# Reading a nanobody interface with elongation factor 1-beta

Our target is archaeal elongation factor 1-beta: MAKAIITFKLMPESPDVDLTPIKEQAEVIAKKHGAIGAMQVKEEPIAFGLKAVLVLVMYQVEGSDFDAIAGEMGQIAGVQSSEVSKMDLALG

Our starting nanobody, numbered sequentially rather than by an antibody scheme, is: QLQLVESGGGLVQAGGSMRLSCAASGSIIGHWMGWHRQAPGKQRELVAAIDDIVALYDDSVKGRFTISRDNTKNTVYLQMNSLKVEDTAVYYCARLAEGYGGKAYWGQGTQVTVSS

The predicted pose of the binder on its target:
């Protein structure tokens, strides 16, 4: 069964948005959709005080719709956009 | 063609520790690297993965195994502590495929045998 490492990138609406609730809700959404093991949630500085929230998660590939998961994360209050920014496959 | 060569496997008693190494023939910077294992009669499974900064683990090894990398030596390590008989497997190093169309690179594997 193939596993993938998925990176979700969440852009807050402004530099003033509190990232803590975004991180917490993103972690809940990732776990709801079957995250394997502990995930890592990090801030990535972009510019002018704006920081992205990165969620790095291991998933089984079969039966997963990662763009849909990103879409759900995009509904978090304070999030301007959410996308799958990277996918790395552990085939074999 | 990137080549990966694992070393460090062998026989160890339960509760013991072992460190595996994976030497790459070229740069691994910017790529996810993984350790997989295949026990007798089972499918190969990813147990730990690392990019340049972040490490992720399967639940079966969390808290016991540590993956690390040294980009200056193009080498990935797996420190295995508190080894259990069920950790017995051939361990493979891999550079993960990027996206569905990408290519994965695999080593030939190193045997780890945990005796009780």
């Amino acid at each position: 069964m193939a596993k993938a490492i998925i990176t979700f990138k969440l852009m807050p609406e402004s530099p003033d948005v509190d990232l803590t609730p975004i991180k917490e809700q993103a972690e809940v959404i990732a776990k709801k959709h079957g995250a394997i093991g502990a995930m890592q949630v990090k801030e990535e500085p972009i510019a002018f005080g704006l920081k992205a929230v990165l969620v790095l998660v291991m998933y089984q590939v079969e039966g997963s719709d990662f763009d849909a998961i990103a879409g759900e994360m995009g509904q978090i209050a304070g999030v301007q956009s959410s996308e799958v920014s990277k996918m790395d496959l552990a085939l074999g | 063609q990137l080549q990966l060569v694992e070393s460090g496997g062998g026989l160890v008693q339960a509760g013991g520790s072992m460190r595996l190494s994976c030497a790459a023939s070229g740069s691994i910077i910017g790529h996810w690297m993984g350790w997989h294992r295949q026990a007798p009669g089972k499918q190969r499974e990813l147990v730990a993965a690392i990019d340049d900064i972040v490490a992720l683990y399967d639940d079966s090894v969390k808290g016991r195994f540590t993956i690390s990398r040294d980009n200056t030596k193009n080498t990935v390590y797996l420190q295995m502590n508190s080894l259990k008989v069920e950790d017995t497997a051939v361990y493979y190093c891999a550079r993960l495929a990027e996206g569905y169309g990408g290519k994965a690179y695999w080593g030939q594997g190193t045997q780890v045998t945990v005796s009780s």

Every structure and binding effect we discuss comes from calculation, and none from experiment.

## The CDR loops against the target's strands

Let's begin with a mutant carrying two mutations, V to G at position 54 and A to G at position 97. In CDR2, V54 rests against target Q40, K42 and L56. In CDR3, A97 touches target L89, and their backbones share a hydrogen bond.

The mutant underperforms in silico, so the starting design remains our template, the best design so far. There is no reliable model of this complex. Glycine removes side-chain surface and loosens the backbone, but we can't assign the cost to either mutation.

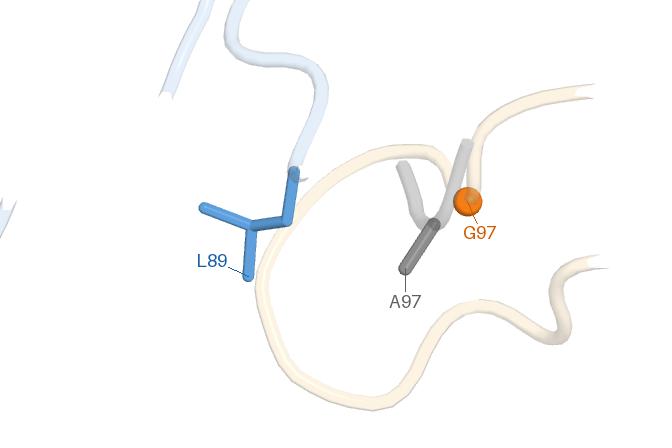
A to G at position 97 beside target L89, with the old side chain in gray, the new one in orange and the target in blue. Dashes in these pictures mark polar contacts in a single prediction; the text counts only contacts that most of the models share.

Next comes L to T at position 56. This CDR2 leucine nestles among the target's I5, M39, Q40, V57 and its own L56.

The calculation strongly disfavors it and cannot place the binder with any certainty. Threonine is shorter and more polar, and probably fails to cover this largely hydrophobic surface.

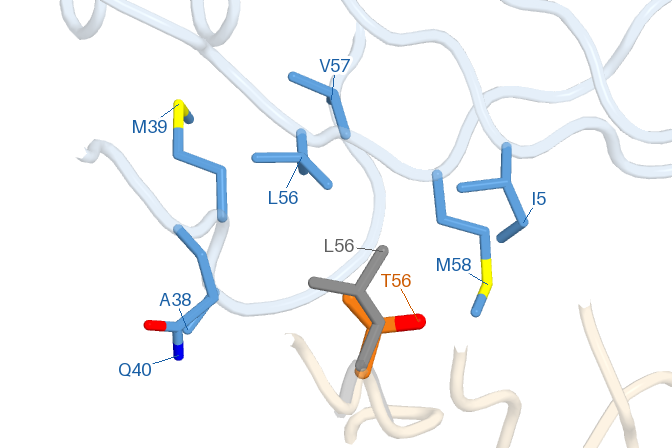
L to T at position 56, laid onto the template's pose, with target I5, M39, Q40, L56 and V57.

Now take Y to H at position 57 together with D to S at position 58. Y57 only grazes target I36, G37 and M58, while D58 makes a salt bridge with target K3.

The pair is predicted to impair binding severely. We have no trustworthy structure to inspect, and either the tyrosine or the charge could be what is missed.

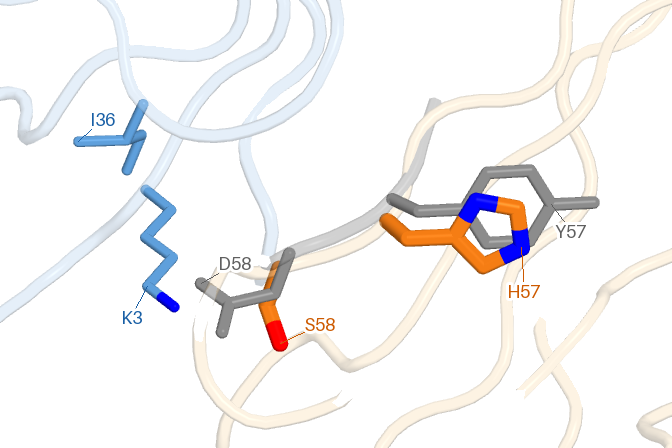
D to S at position 58 and Y to H at position 57, near target K3 and I36.

What about I to L at position 53? This CDR2 isoleucine has no lasting contact with the target.

The mutant performs about the same in silico, and we keep the template. Leucine finds no steady partner either, which may be why the swap matters so little.

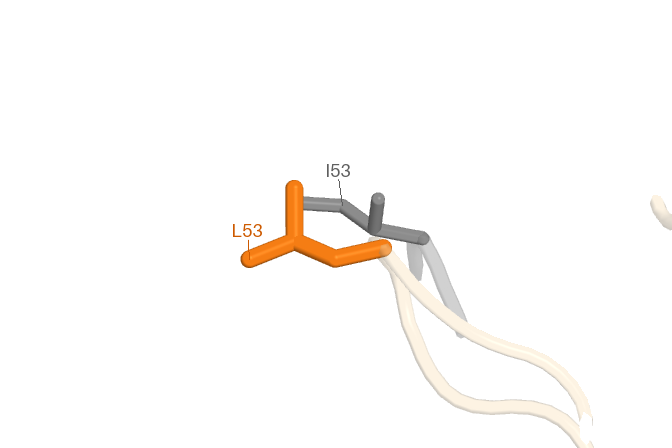
I to L at position 53, with no target residue close enough to draw.

## Around target D88 and across to CDR2

In CDR3, we try E to Y at position 98. The glutamate has mixed surroundings: it forms a salt bridge with target K86 but lies near the negative charge of target D88.

This mutation is disfavored by the calculation, and the binding geometry becomes uncertain. Perhaps relieving the repulsion does not make up for losing the salt bridge, or perhaps the ring is hard to accommodate.

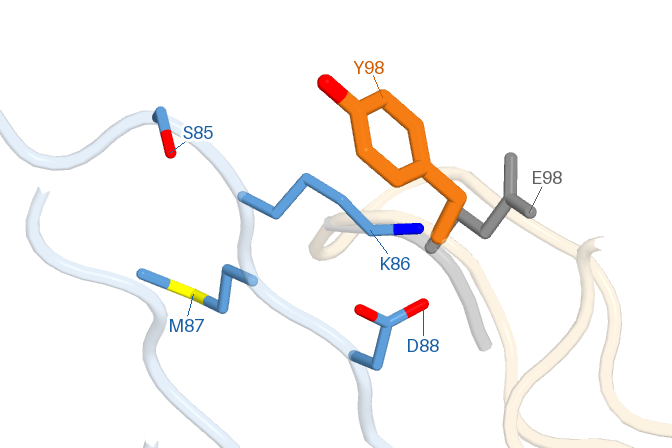
E to Y at position 98, alongside target S85, K86, M87 and D88.

Over in CDR1, the mutation is W to N at position 32. The tryptophan lies against target I5, L56 and D88, and also hydrogen-bonds to D88.

The mutant underperforms by a wide margin in silico, with no dependable placement on the target. Asparagine can donate a hydrogen bond too, but it presumably cannot replace the broad nonpolar face of the indole ring.

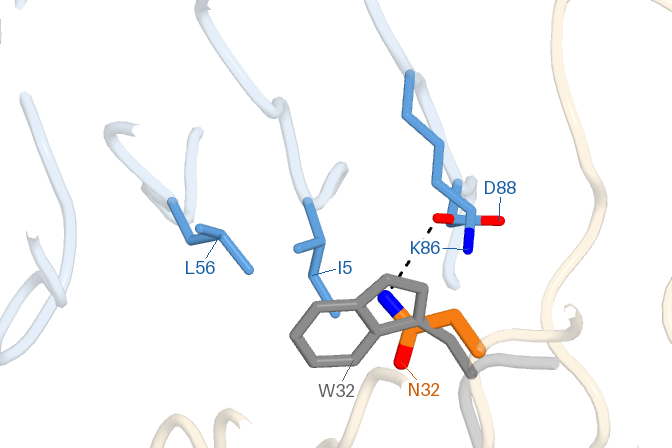
W to N at position 32, facing target I5, L56, K86 and D88.

Back in CDR2, consider Y to L at position 57 by itself. Recall that this tyrosine just brushes target I36, G37 and M58.

Binding is predicted to be greatly impaired, and no convincing complex emerges. Such light contacts don't explain so large an effect. The tyrosine may support the nanobody's own structure, though that is an inference.

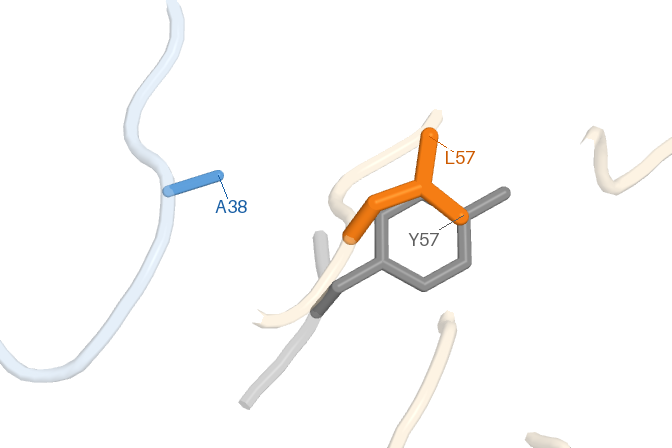
Y to L at position 57, near target A38.

Our next mutant combines L to V at position 96 with Y to V at position 100, both in CDR3. L96 presses against target D88, L89 and A90, and Y100 covers target V61, M87 and L89.

The combination is heavily disfavored by the calculation, leaving the new contacts unresolved. Smaller side chains plausibly give up packing along this strand, but we can't separate their contributions here.

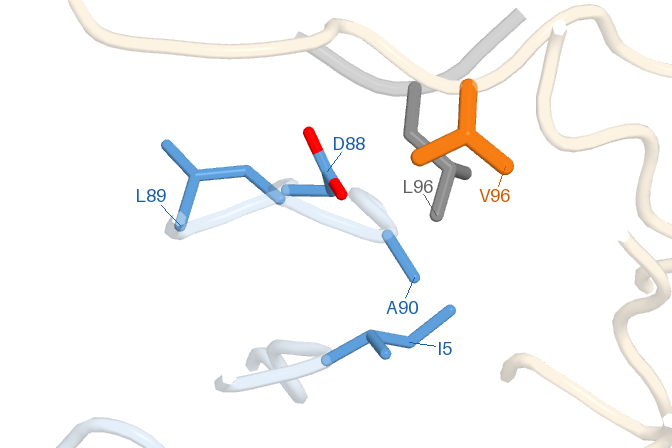
L to V at position 96, with target I5, D88, L89 and A90.

Now try L to I at position 96 alone. The side chain facing target D88, L89 and A90 keeps its size and hydrophobic character, and its branch moves closer to the backbone.

This mutant underperforms in silico, and its position on the target is unclear. Because the two residues are isomers, the likely lesson is that shape matters here, either for packing or for the loop's conformation.

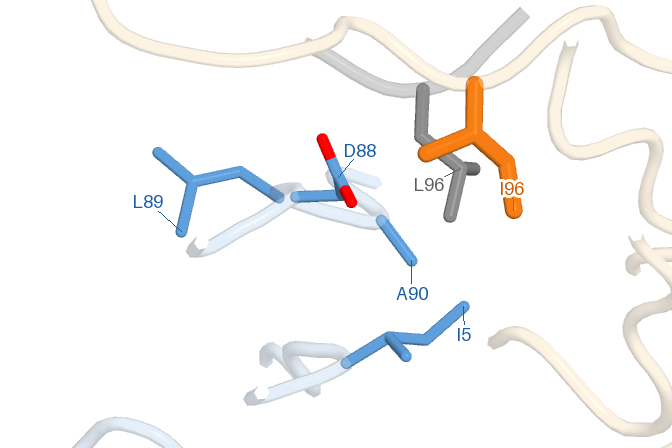
L to I at position 96, against target I5, D88, L89 and A90.

## The edges of the interface in CDR2 and CDR3

Here we pair I to L at position 53 with K to P at position 103, in CDR3. Neither original residue touches the target consistently.

The pair is predicted to improve binding, and it becomes our template. L53 now brushes target K42, while P103 makes no persistent contact. Since the leucine alone changed little, the proline probably matters, on its own or in combination. It may stiffen CDR3 in a useful shape, but the contacts don't establish that.

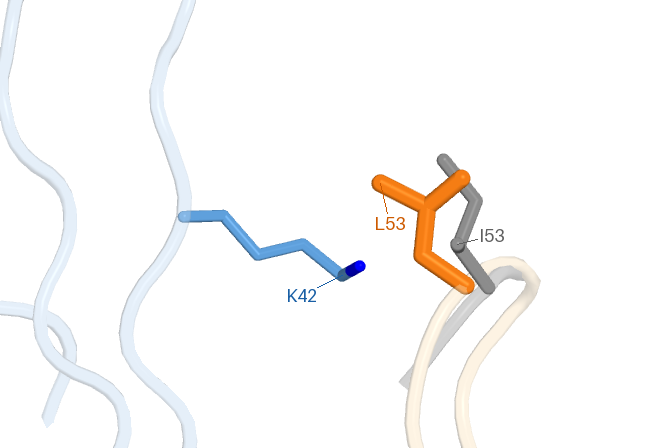
I to L at position 53, next to target K42.

On this template, we make G to K at position 99. The glycine's backbone hydrogen-bonds to the backbone of target M87.

The calculation disfavors this sharply and offers no settled arrangement of the two proteins. Where backbones come so close, there may be little room for a side chain, or the loop may need angles that glycine adopts most easily.

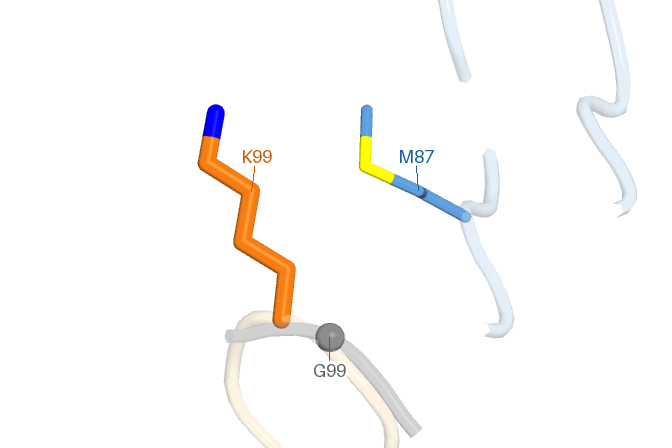
G to K at position 99, beside target M87.

Next is V to G at position 54, this time as a single mutation. In the current template, the valine leans on target Q40 and K42.

The mutant outperforms the template in silico, and we carry it forward. G54 has no stable contact itself, but its neighbor A55 gains a backbone hydrogen bond to target Q40. Binder L96 also picks up target I5, as binder A49 lets go of it. Glycine plausibly allows CDR2 to settle against the strand. That casts suspicion on position 97 in our first mutant, although the template was different then.

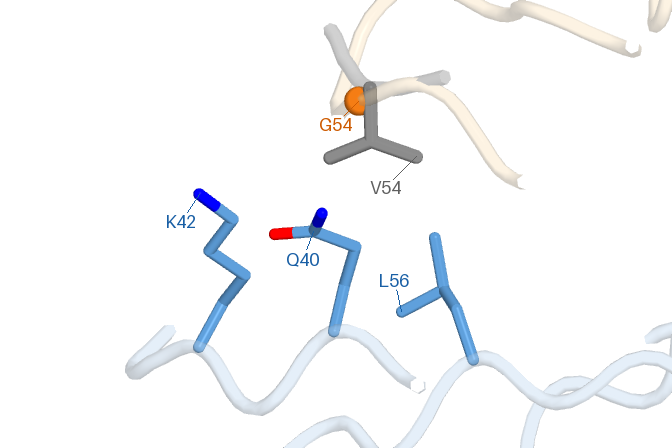
V to G at position 54, with target Q40, K42 and L56.

Now consider D to M at position 58, which replaces the aspartate that pairs with target K3.

Predicted binding is essentially unchanged, so the template keeps D58. The methionine lies against target K3, I36 and M58. Elsewhere, E98 regains its salt bridge to target K86 and Y100 its contact with target V61, both absent from the template by now. But framework residues Q43, R44 and L46 lose hydrogen bonds to target M1, G92 and K3, respectively. The gains and losses appear to cancel.

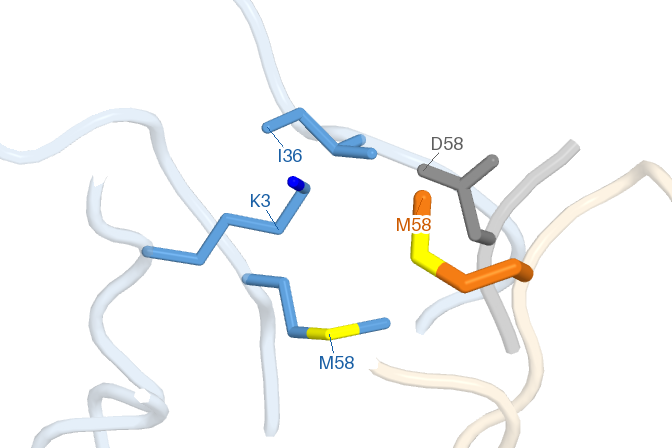
D to M at position 58, among target K3, I36 and M58.

The following mutant has Y to M at position 57 and G to S at position 99. Y57 skims target I36, G37 and M58, and G99 holds the backbone of target M87.

It underperforms badly in silico. M57 lightly touches target I36, G37 and A38. S99 keeps the backbone bond and adds both packing and a hydrogen bond with target M87, while binder W106 reaches target G92. However, Y100 comes away from target M87 and L89, and R44 loses its bond to target G92. Serine may displace CDR3, but both positions have been sensitive on their own, so neither takes all the blame.

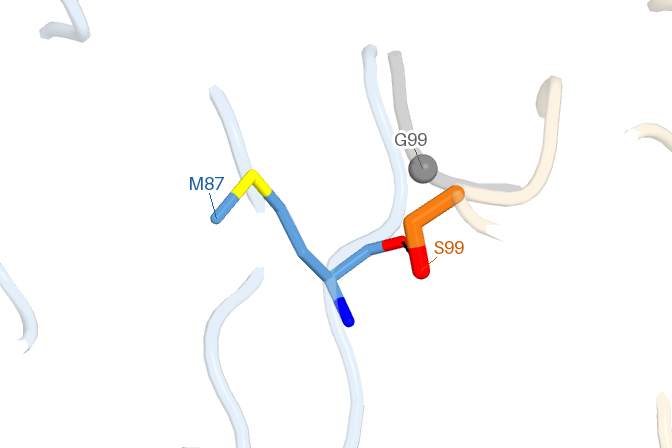
G to S at position 99, next to target M87.

One residue along, we have Y to R at position 100. In the template, this ring sits on target M87 and L89.

The calculation has no real preference, and the tyrosine stays. Arginine makes only glancing contact with target L89, which suggests that the ring's packing is dispensable. Losing that packing is therefore unlikely to be the whole explanation for the previous mutant.

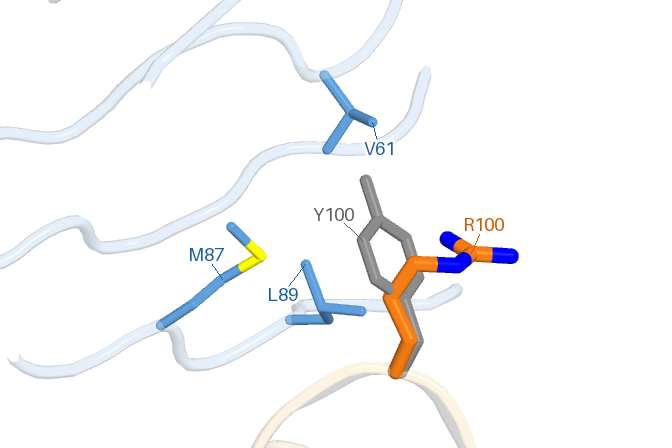
Y to R at position 100, near target V61, M87 and L89.

## The patch around target I5 and its border

Let's return to CDR1 for W to L at position 32. The tryptophan still spans target I5, L56 and D88, with its hydrogen bond to D88.

The mutation is predicted to impair binding. Leucine keeps touching target I5 and D88, but loses target L56 and the hydrogen bond. Binder L46 gains contact with target I5 as L96 loses it, L53 meets target L54, and Q43 and R44 give up their hydrogen bonds. The penalty is milder than asparagine's on the earlier template, so hydrophobic bulk seems to do part of tryptophan's job.

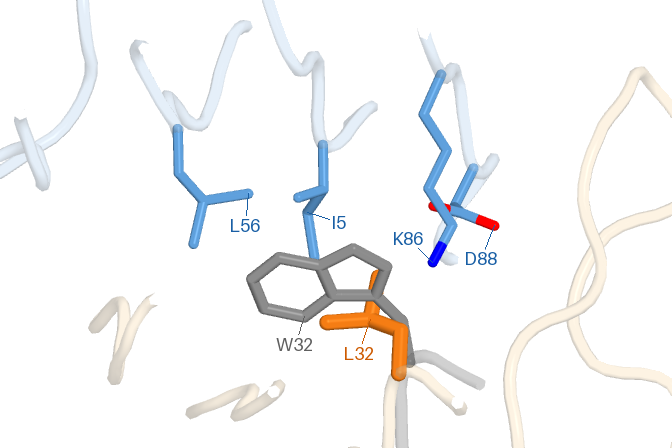
W to L at position 32, with target I5, L56, K86 and D88.

What happens with L to F at position 56? The binder's leucine currently fits among target I5, M39, L56, V57 and M58.

Phenylalanine is strongly disfavored by the calculation. It touches much the same surface, trading target M39 for Q40, but the framework hydrogen bonds from Q43, R44 and L46 disappear. The larger ring may shift the whole nanobody. Taken with threonine, this points to a site that selects for size as well as hydrophobicity.

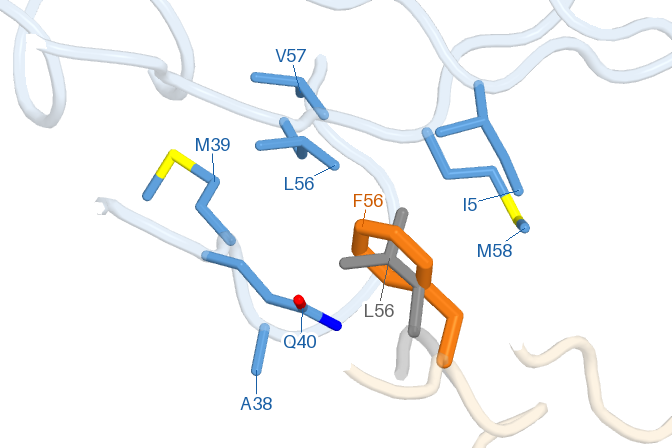
L to F at position 56, among target I5, M39, Q40, L56, V57 and M58.

Next door, we make A to S at position 55. The alanine contributes a backbone hydrogen bond to target Q40.

This mutant is favored by the calculation and becomes the template. Serine keeps the same bond and adds no new partner, so the contacts don't account for the gain. Its hydroxyl might suit the solvent or steady the loop.

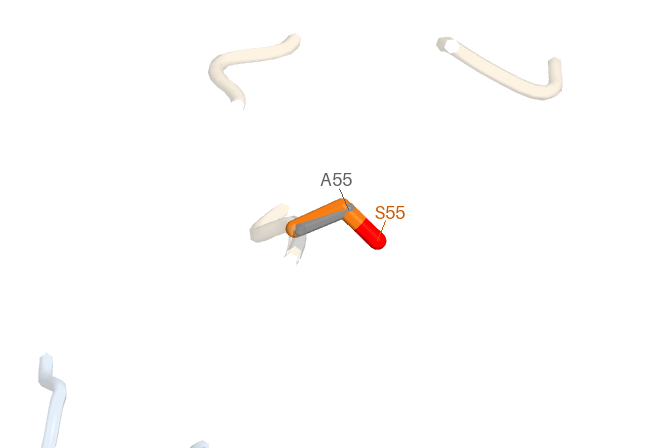
A to S at position 55, with no target residue near enough to show.

Then we try Y to V at position 57, where the tyrosine still makes only faint contact with target I36, G37 and M58.

The mutant underperforms the template by a long way in silico, and we keep Y57. Valine grazes those same residues plus target A38, so again the contacts offer little explanation. A structural role for the tyrosine would fit every replacement we have seen.

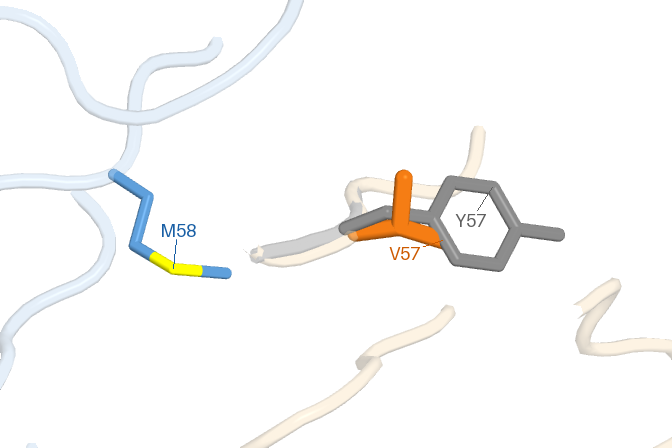
Y to V at position 57, beside target M58.

## The interface as a whole

The best design overall carries I to L at position 53, V to G at position 54, A to S at position 55 and K to P at position 103. It far outperforms the starting nanobody in silico, and its interface is modelled with confidence.

Here is its sequence: QLQLVESGGGLVQAGGSMRLSCAASGSIIGHWMGWHRQAPGKQRELVAAIDDLGSLYDDSVKGRFTISRDNTKNTVYLQMNSLKVEDTAVYYCARLAEGYGGPAYWGQGTQVTVSS

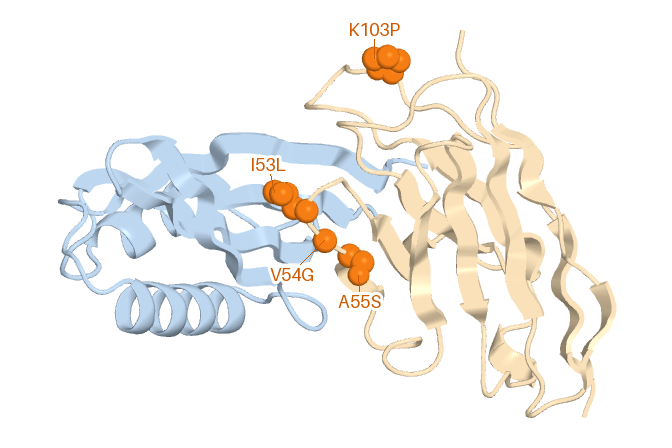
The final complex, with the target in pale blue, the binder in pale orange and the side chains that differ from the start as orange spheres.

So what does this target want from a binder? At the center, the predictions favor closely fitted hydrophobic side chains around target I5: the broad ring of W32 and leucines at binder positions 56 and 96. Even other nonpolar residues are disfavored in the swaps tried there.

On either side, they favor backbone hydrogen bonds. Binder L53 and S55 engage target K42 and Q40, with a glycine between them, while A97 and G99 pair with target L89 and M87. The framework joins in through Q43, R44 and L46, which hold target M1, G92 and K3. Away from direct contact, P103 is favored in the company of L53.

There is some freedom at binder position 58, which tolerates methionine in place of aspartate, and at position 100, which tolerates arginine. What the predictions advise against is a side chain at position 99, tyrosine in place of E98, reshaping the central hydrophobic residues, and replacing Y57, however lightly it seems to touch the target.